Scientist: The nanobody covers a patch of strands and neighboring loops on elongation factor 1-beta from Cuniculiplasma, where exposed hydrophobic side chains lie among charged ones.

The target sequence is MADVAITFSVLPEESDSDLNQMSEKIKGSLKDQCRISNLEIKEIAFGLKKISLEVVVRDDEGQQDKIEEILRGISGVGQVDAEDMSLV

The starting nanobody is QVKLEESGGGLVQAGGSLRLSCAASERTVSNYAMAWFRQAPGAEREFVAVIGSNGKLTYYADSVKGRFTISRDNAKVTVYLQMNNLKREDTAVYFCAVQVGKSLRLYPEDFDYWGQGTQVTVSS

Modelled complex:
């Protein structure tokens, strides 16, 4: 069974949100669900920032949706998009 | 083809309020971020506010934060801009815009569909 890397963009509800705190919430929420291979805070425009999150999961049906549901459930998260998926 | 129609503009005294509406012709617009931009005479079009598809993400330009509120009604495929405590520098044509199929960016060139604009004039 192959693993896949999925890259998510995680944007806060408000532009002045504490993204370091949100990053820690993400790590806690995914601790027993998947491996986080990368987590970065990136600028998107005009001083606005997002979290770029790469996770590794088994290539099973529904894994992306499960991770998205967990991320969208974190307090302060406004939008989650899956941007890329590749075999590892 | 997505069409966007703004309404609610007009003349208002400083300190007053207006509510702008923007209705979309296609139900699929409810899946995308919608934004308001404005353009004063002789200026470039500037970002005012954006709302994500599910309504949880709301970002505002610093010049309007605390005074303007963006909201949406996906059943009506409509975005609103409640403008309170209006100032003379808020005088502009206000445009509704939609960004399709990519990570959120707030430059005008990143938006795919635009309305015709509605004039807001704030008098002293």
């Amino acid at each position: 069974m192959a693993d896949v890397a999925i890259t998510f963009s995680v944007l806060p509800e408000e532009s002045d949100s504490d993204l370091n705190q949100m990053s820690e919430k993400i790590k806690g929420s995914l601790k027993d669900q998947c491996r986080i291979s990368n987590l970065e805070i990136k600028e998107i425009a005009f001083g606005l920032k997002k979290i770029s999150l790469e996770v590794v999961v088994r290539d099973d049906e529904g894994q992306q949706d499960k991770i998205e549901e967990i991320l969208r459930g974190i307090s302060g998260v406004g939008q989650v998009d899956a941007e890329d998926m590749s075999l590892v | 083809q997505v069409k966007l129609e703004e309404s609610g503009g007009g003349l208002v005294q400083a300190g007053g309020s207006l509510r702008l509406s923007c209705a979309a012709s296609e139900r699929t617009v409810s899946n995308y971020a919608m934004a308001w931009f404005r353009q004063a005479p002789g200026a470039e079009r500037e970002f005012v506010a954006v709302i994500g598809s599910n309504g949880k993400l709301t970002y505002y330009a610093d010049s309007v934060k605390g005074r303007f509120t963006i909201s949406r009604d996906n059943a009506k495929v409509t975005v609103y801009l409640q403008m309170n405590n209006l100032k003379r520098e808020d005088t502009a044509v206000y445009f509704c815009a939609v960004q399709v199929g990519k990570s959120l960016r707030l430059y005008p060139e990143d938006f795919d569909y635009w309305g015709q604009g509605t004039q807001v004039t704030v008098s002293s």

How do they meet?

Colleague: With each chain numbered sequentially, rather than by an antibody scheme, the binder's CDR2 lies against the target's L11 to S15 stretch and G78. CDR3 reaches target L11, A45, F46, L48 and E83. All structures here, and all verdicts on whether binding rises, falls or holds, are computed rather than measured.

Scientist: What does Y107→R do in CDR3?

Colleague: It scores below the starting design. The tyrosine rests against target A45 and F46, whereas the arginine variant cannot be placed reliably. A charged, flexible side chain is probably a poor substitute for a ring on this nonpolar surface.

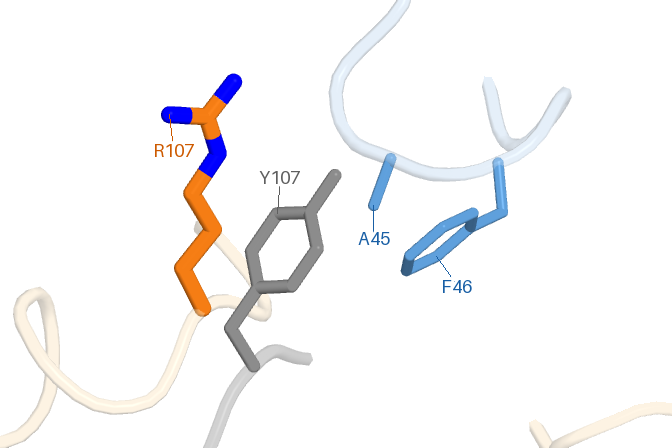
Y107→R beside target A45 and F46, with the old side chain gray, the new one orange and target residues blue. In every panel, a dashed line is a polar contact in that particular model; some don't hold up in repeat predictions, and the text doesn't count them.

Scientist: And Y59→R/L106→V?

Colleague: Computed binding goes down. In CDR2, Y59 lies across target L11, P12, E14, S15 and L48 and hydrogen-bonds to the P12 backbone, while binder L106 meets target F46 and L48. No dependable pose emerges for the variant. Either the added charge or the shorter hydrophobic side chain could be responsible.

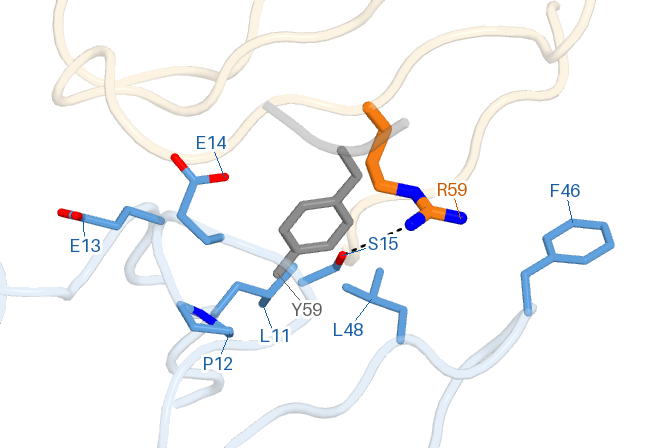
Y59→R near the target's L11 to S15 stretch, F46 and L48.

Scientist: How does L104→V/L106→F fare?

Colleague: It underperforms the start in silico. These CDR3 leucines cover hydrophobic target residues, L104 on L11 and L106 on F46 and L48, and the variant's placement is uncertain. Both replacements are still hydrophobic, which suggests that shape matters at one or both positions.

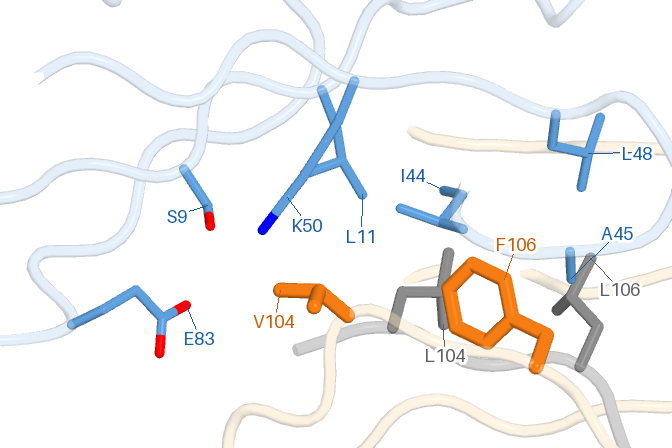
L104→V/L106→F among target L11, I44, A45 and L48.

Scientist: What about L57→S in CDR2?

Colleague: That mutation is predicted to weaken binding, so the start remains the current lead. The leucine sits against target L11 and G78, and with serine the complex has no clear arrangement. A small polar side chain presumably cannot provide the same nonpolar cover.

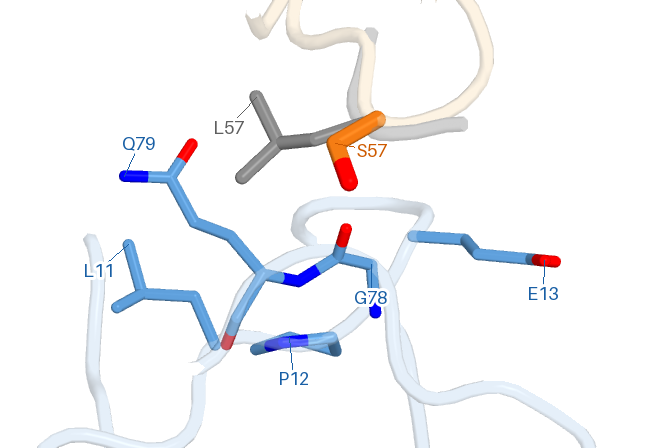
L57→S, overlaid on the earlier design's pose, near target L11 and G78.

Scientist: What comes of S53→K/R105→Q?

Colleague: It outperforms the start in silico and becomes the current lead. In CDR2, S53 only grazes target Q79. The lysine packs against Q79, makes a backbone hydrogen bond with it and forms a salt bridge to target D81. Binder position 105 stays peripheral, brushing target I44 before and I44 and K50 afterward. The lysine seems the likelier contributor, though the pair does not isolate it.

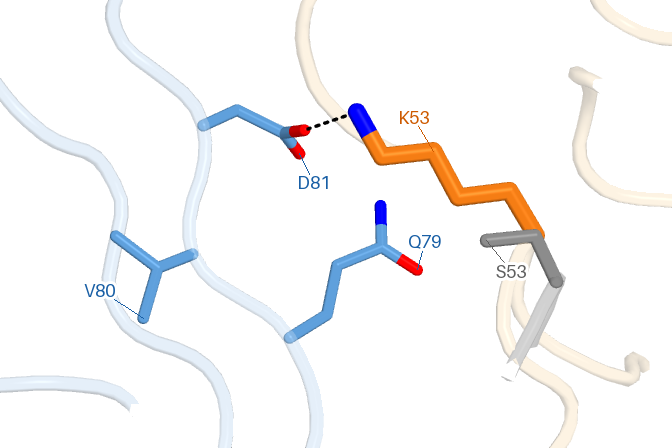
S53→K alongside target Q79, V80 and D81.

Scientist: And N54→H/T58→R on top of that?

Colleague: Computed binding goes up, and both CDR2 mutations are carried forward. Where N54 scarcely reaches target G78, the histidine lies against target R72 and Q79. Binder position 58 keeps its backbone-to-backbone hydrogen bond with target E13, which needs no particular side chain. The ring's broader contact may help, but an arginine near an acidic loop could also contribute.

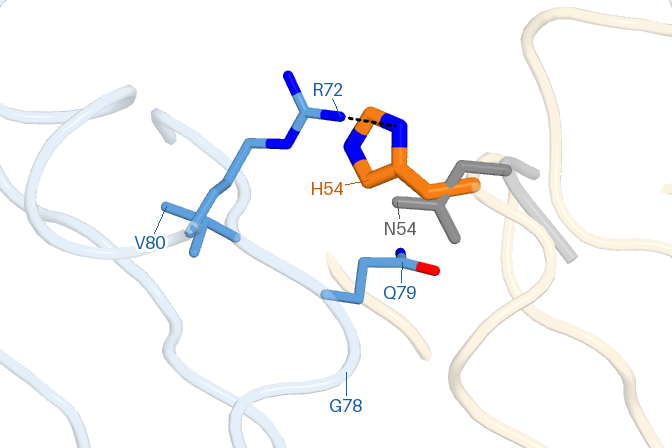
N54→H with target R72, G78, Q79 and V80.

Scientist: What happens with S103→Q in CDR3?

Colleague: It scores far below the current lead. The serine nestles against target E83 and hydrogen-bonds to it, while the glutamine variant has no trustworthy pose. Glutamine can also form hydrogen bonds, so its extra length is a plausible problem.

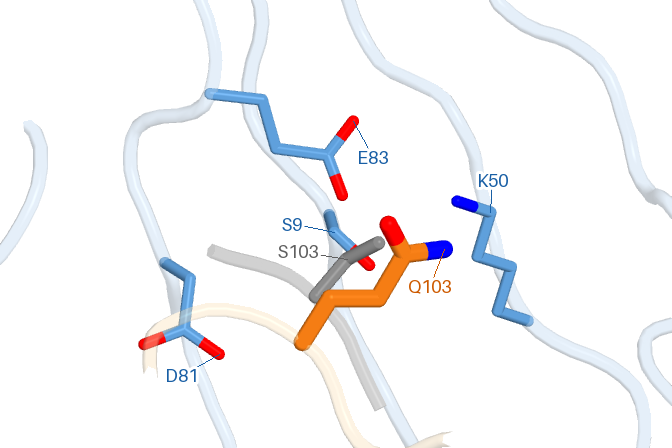
S103→Q near target S9, K50, D81 and E83.

Scientist: How about K56→V/S103→N?

Colleague: The pair is computed to be strongly unfavorable. In CDR2, K56 contacts target E13 and G78, with a salt bridge to E13 and a hydrogen bond to the target's V77 backbone. Valine's side chain can make neither polar interaction, and asparagine alters the binder's partner for target E83. With the variant's position unresolved, this comparison cannot divide the blame.

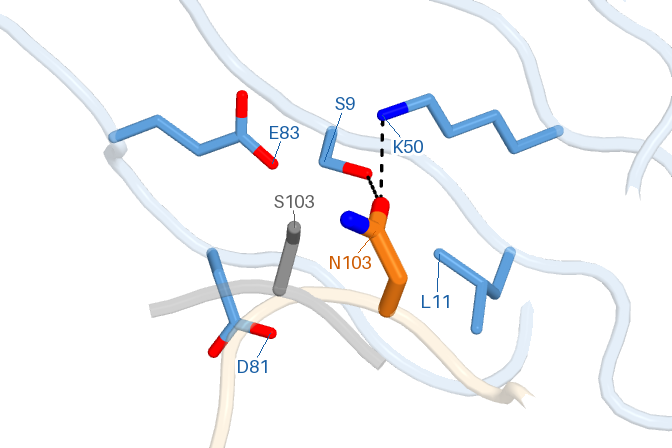
S103→N surrounded by target S9, L11, K50, D81 and E83.

Scientist: What does Y59→T do?

Colleague: It is predicted to strengthen binding greatly, and it joins the current lead. The tyrosine hydrogen-bonds to the target's P12 backbone and leans on E14, S15 and L48, whereas threonine merely skims target S15, F46 and L48. Elsewhere, binder S103 gains a hydrogen bond to target K50. The local contacts do not explain so large a gain; perhaps removing the ring lets the binder settle better.

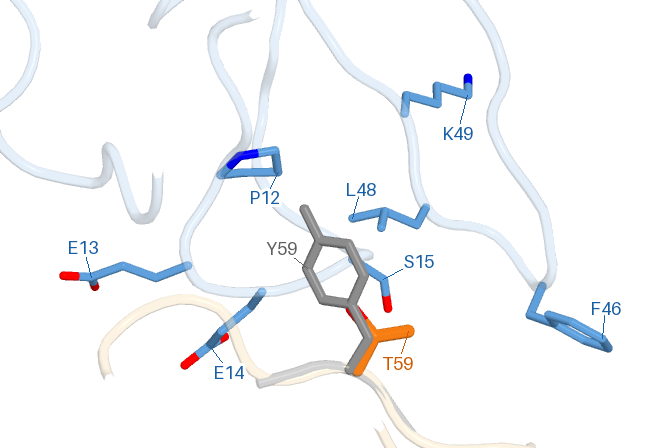
Y59→T beside target P12, E14, S15, F46 and L48.

Scientist: And G101→S/S103→N?

Colleague: This variant scores above the current lead and replaces it. Neither glycine nor serine at CDR3 position 101 touches the target consistently. N103 keeps the hydrogen bond to target K50 and still rests on E83, though without hydrogen-bonding to it. Binder L57 picks up target L48, while binder H54 and K102 lose their packing on target Q79 and E83, respectively. These trades give no clear cause. Asparagine is evidently acceptable here, which casts suspicion on K56→V in the earlier pair, although the background has changed.

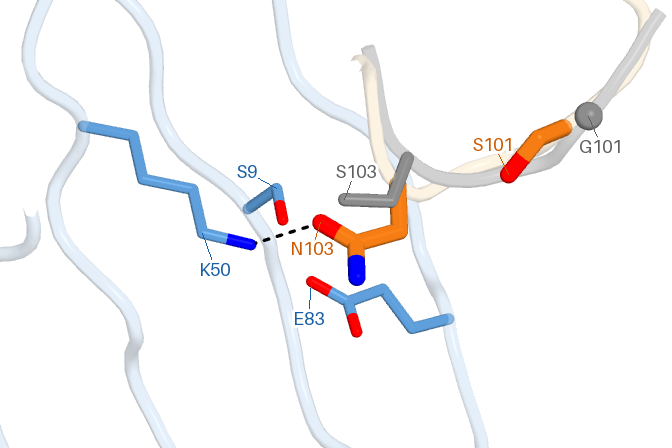
G101→S/S103→N with target S9, K50 and E83.

Scientist: What is the result for G52→R/L106→I?

Colleague: Computed binding drops sharply. G52 in CDR2 lightly touches target Q79, and binder L106 now spans target I44, A45 and F46. The variant cannot be positioned with confidence. Arginine may crowd a spot suited to glycine, or isoleucine's branch near the backbone may spoil the fit that leucine has.

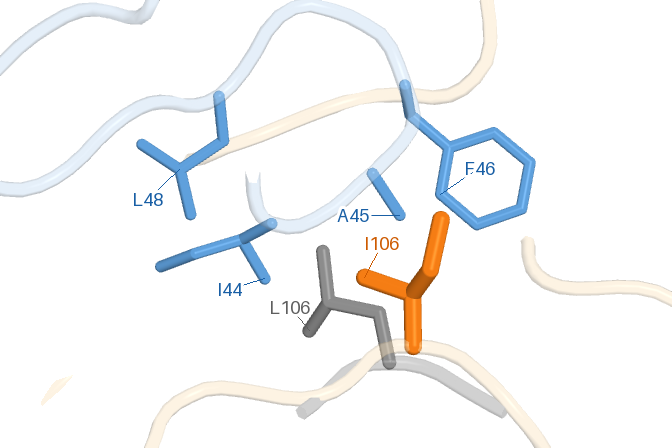
L106→I, superimposed on the earlier design's pose, near target I44, A45, F46 and L48.

Scientist: Where does R58→N/Y107→S land?

Colleague: It underperforms the current lead by a wide margin in silico. Binder position 58 retains its main-chain hydrogen bond with target E13, but Y107's contact with target A45 gives way to a serine with no lasting partner. Losing the ring is a reasonable explanation, consistent with Y107→R, though losing the arginine's charge may matter too.

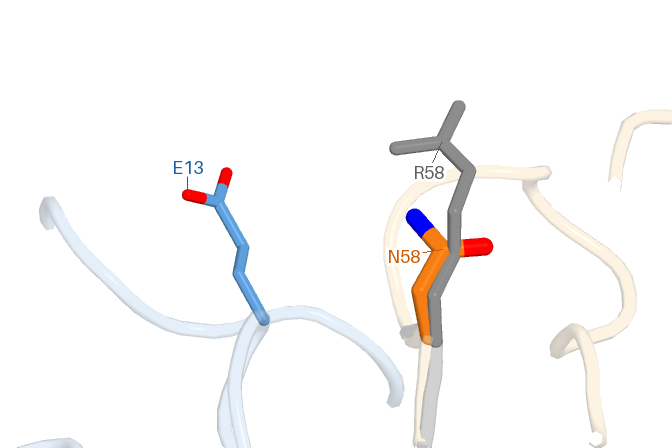
R58→N next to target E13.

Scientist: What about Q105→D/L106→E?

Colleague: Together they are predicted to weaken binding substantially. Q105 only brushes target I44, whereas the aspartate contacts target I44 and K50, hydrogen-bonds to S9 and forms a salt bridge with K50. However, it also sits near the target's negative D81 and E83. The glutamate loses L106's hold on target I44, A45 and F46. Binder T59 gains target F46, but binder Y107 leaves A45. Repulsion and lost hydrophobic packing probably outweigh the new interactions.

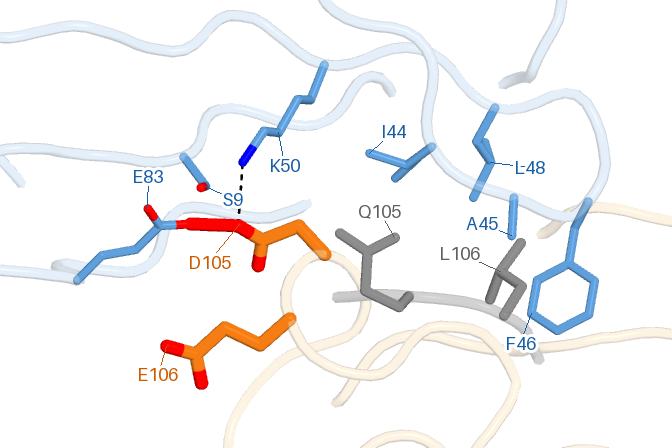
Q105→D/L106→E amid target S9, I44, A45, F46, K50 and E83.

Scientist: And R58→T/T59→Y, which restores the starting residues there?

Colleague: It scores far below the current lead. The backbone bond to target E13 persists, and tyrosine packs against target S15 in place of threonine's light contacts. Binder N103 gains a hydrogen bond to target S9 and binder Y107 reaches F46, but binder L57 loses target L48 and binder L106 loses A45. This fits the idea that bulk at position 59 shifts the whole interface, although position 58 changes as well.

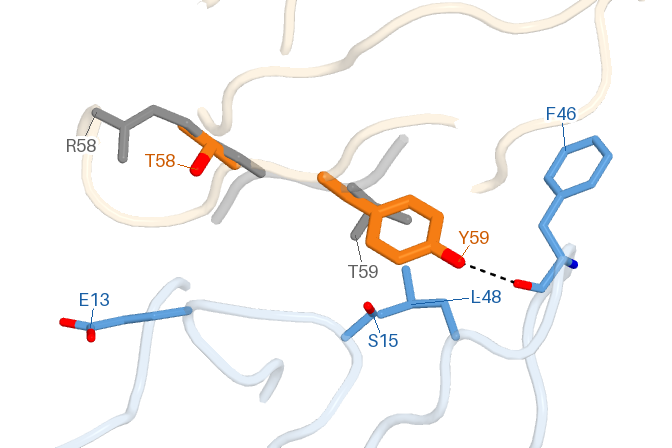
R58→T/T59→Y by target E13, S15, F46 and L48.

Scientist: How does K53→Y/N103→Y compare?

Colleague: It is computed to be highly unfavorable. Y53 still lies on target Q79 and hydrogen-bonds to D81 and the V80 backbone, but the salt bridge is gone. Y103 stays against target E83 without the hydrogen bond to K50. Binder H54 and L106 lose target R72 and I44, respectively, while binder Y107 gains F46. Neutral, bulky rings seem a poor trade at one or both sites.

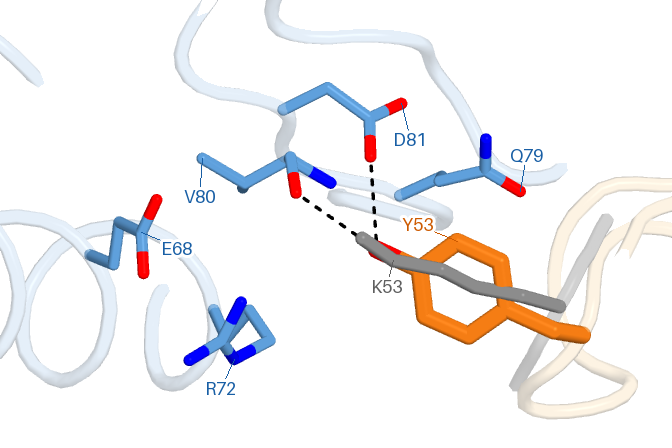
K53→Y near target R72, Q79, V80 and D81.

Scientist: What does G52→L/K102→L give?

Colleague: A steep fall in computed binding. Both original residues make only glancing contact, G52 with target Q79 and CDR3's K102 with target S9, D81, A82 and E83. The variant yields no reliable pose to explain the loss. Leucine might be too large at 52, as arginine might be, or the lysine's charge may be useful near that acidic strand.

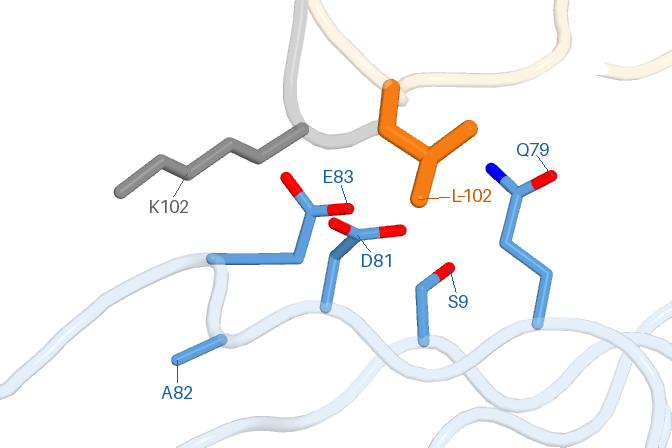
K102→L alongside target S9, D81, A82 and E83.

Scientist: And K56→E/L104→N?

Colleague: The variant underperforms badly in silico, so the current lead stands. Binder K56 lies against target E13 and G78, and binder L104 against L11, while the variant's arrangement is uncertain. Glutamate would bring like charge toward target E13, and asparagine would put a polar group on a hydrophobic residue. Either could hurt.

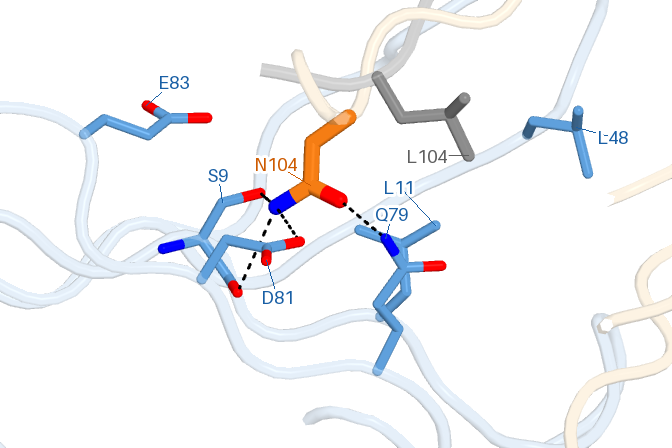
L104→N near target S9, L11 and L48.

Scientist: Which design is best overall?

Colleague: The one carrying S53→K/N54→H/T58→R/Y59→T/G101→S/S103→N/R105→Q. It scores far above the start, and its interface is predicted with confidence.

Its sequence is QVKLEESGGGLVQAGGSLRLSCAASERTVSNYAMAWFRQAPGAEREFVAVIGKHGKLRTYADSVKGRFTISRDNAKVTVYLQMNNLKREDTAVYFCAVQVSKNLQLYPEDFDYWGQGTQVTVSS

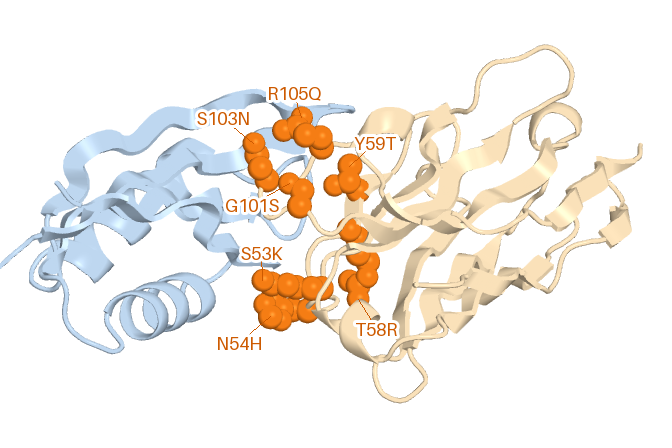
The whole final complex, with the target pale blue, the binder pale orange and side chains that differ from the start as orange spheres.

Scientist: So what does this target want from a binder?

Colleague: The predictions favor a hydrophobic center. Binder L57 and L104 cover target L11, with L57 also reaching L48 and G78. Binder L106 spans target I44 to F46, binder Y107 rests on A45, and framework F47 meets target F46.

Around that center, they favor complementary polar groups: binder K53 paired with target D81, binder K56 beside target E13, and a compact hydrogen-bonding residue, serine or asparagine, at 103 facing target K50 and E83. Binder H54 lies on target R72, the backbone of binder R58 bonds to target E13, and at binder position 59 a small threonine is much preferred to tyrosine.

They disfavor polar replacements in the hydrophobic center and long side chains at binder position 103. On the less certain evidence of paired mutations, they also argue against enlarging binder G52, reshaping L106, or placing acidic residues near the target's E13, D81 and E83.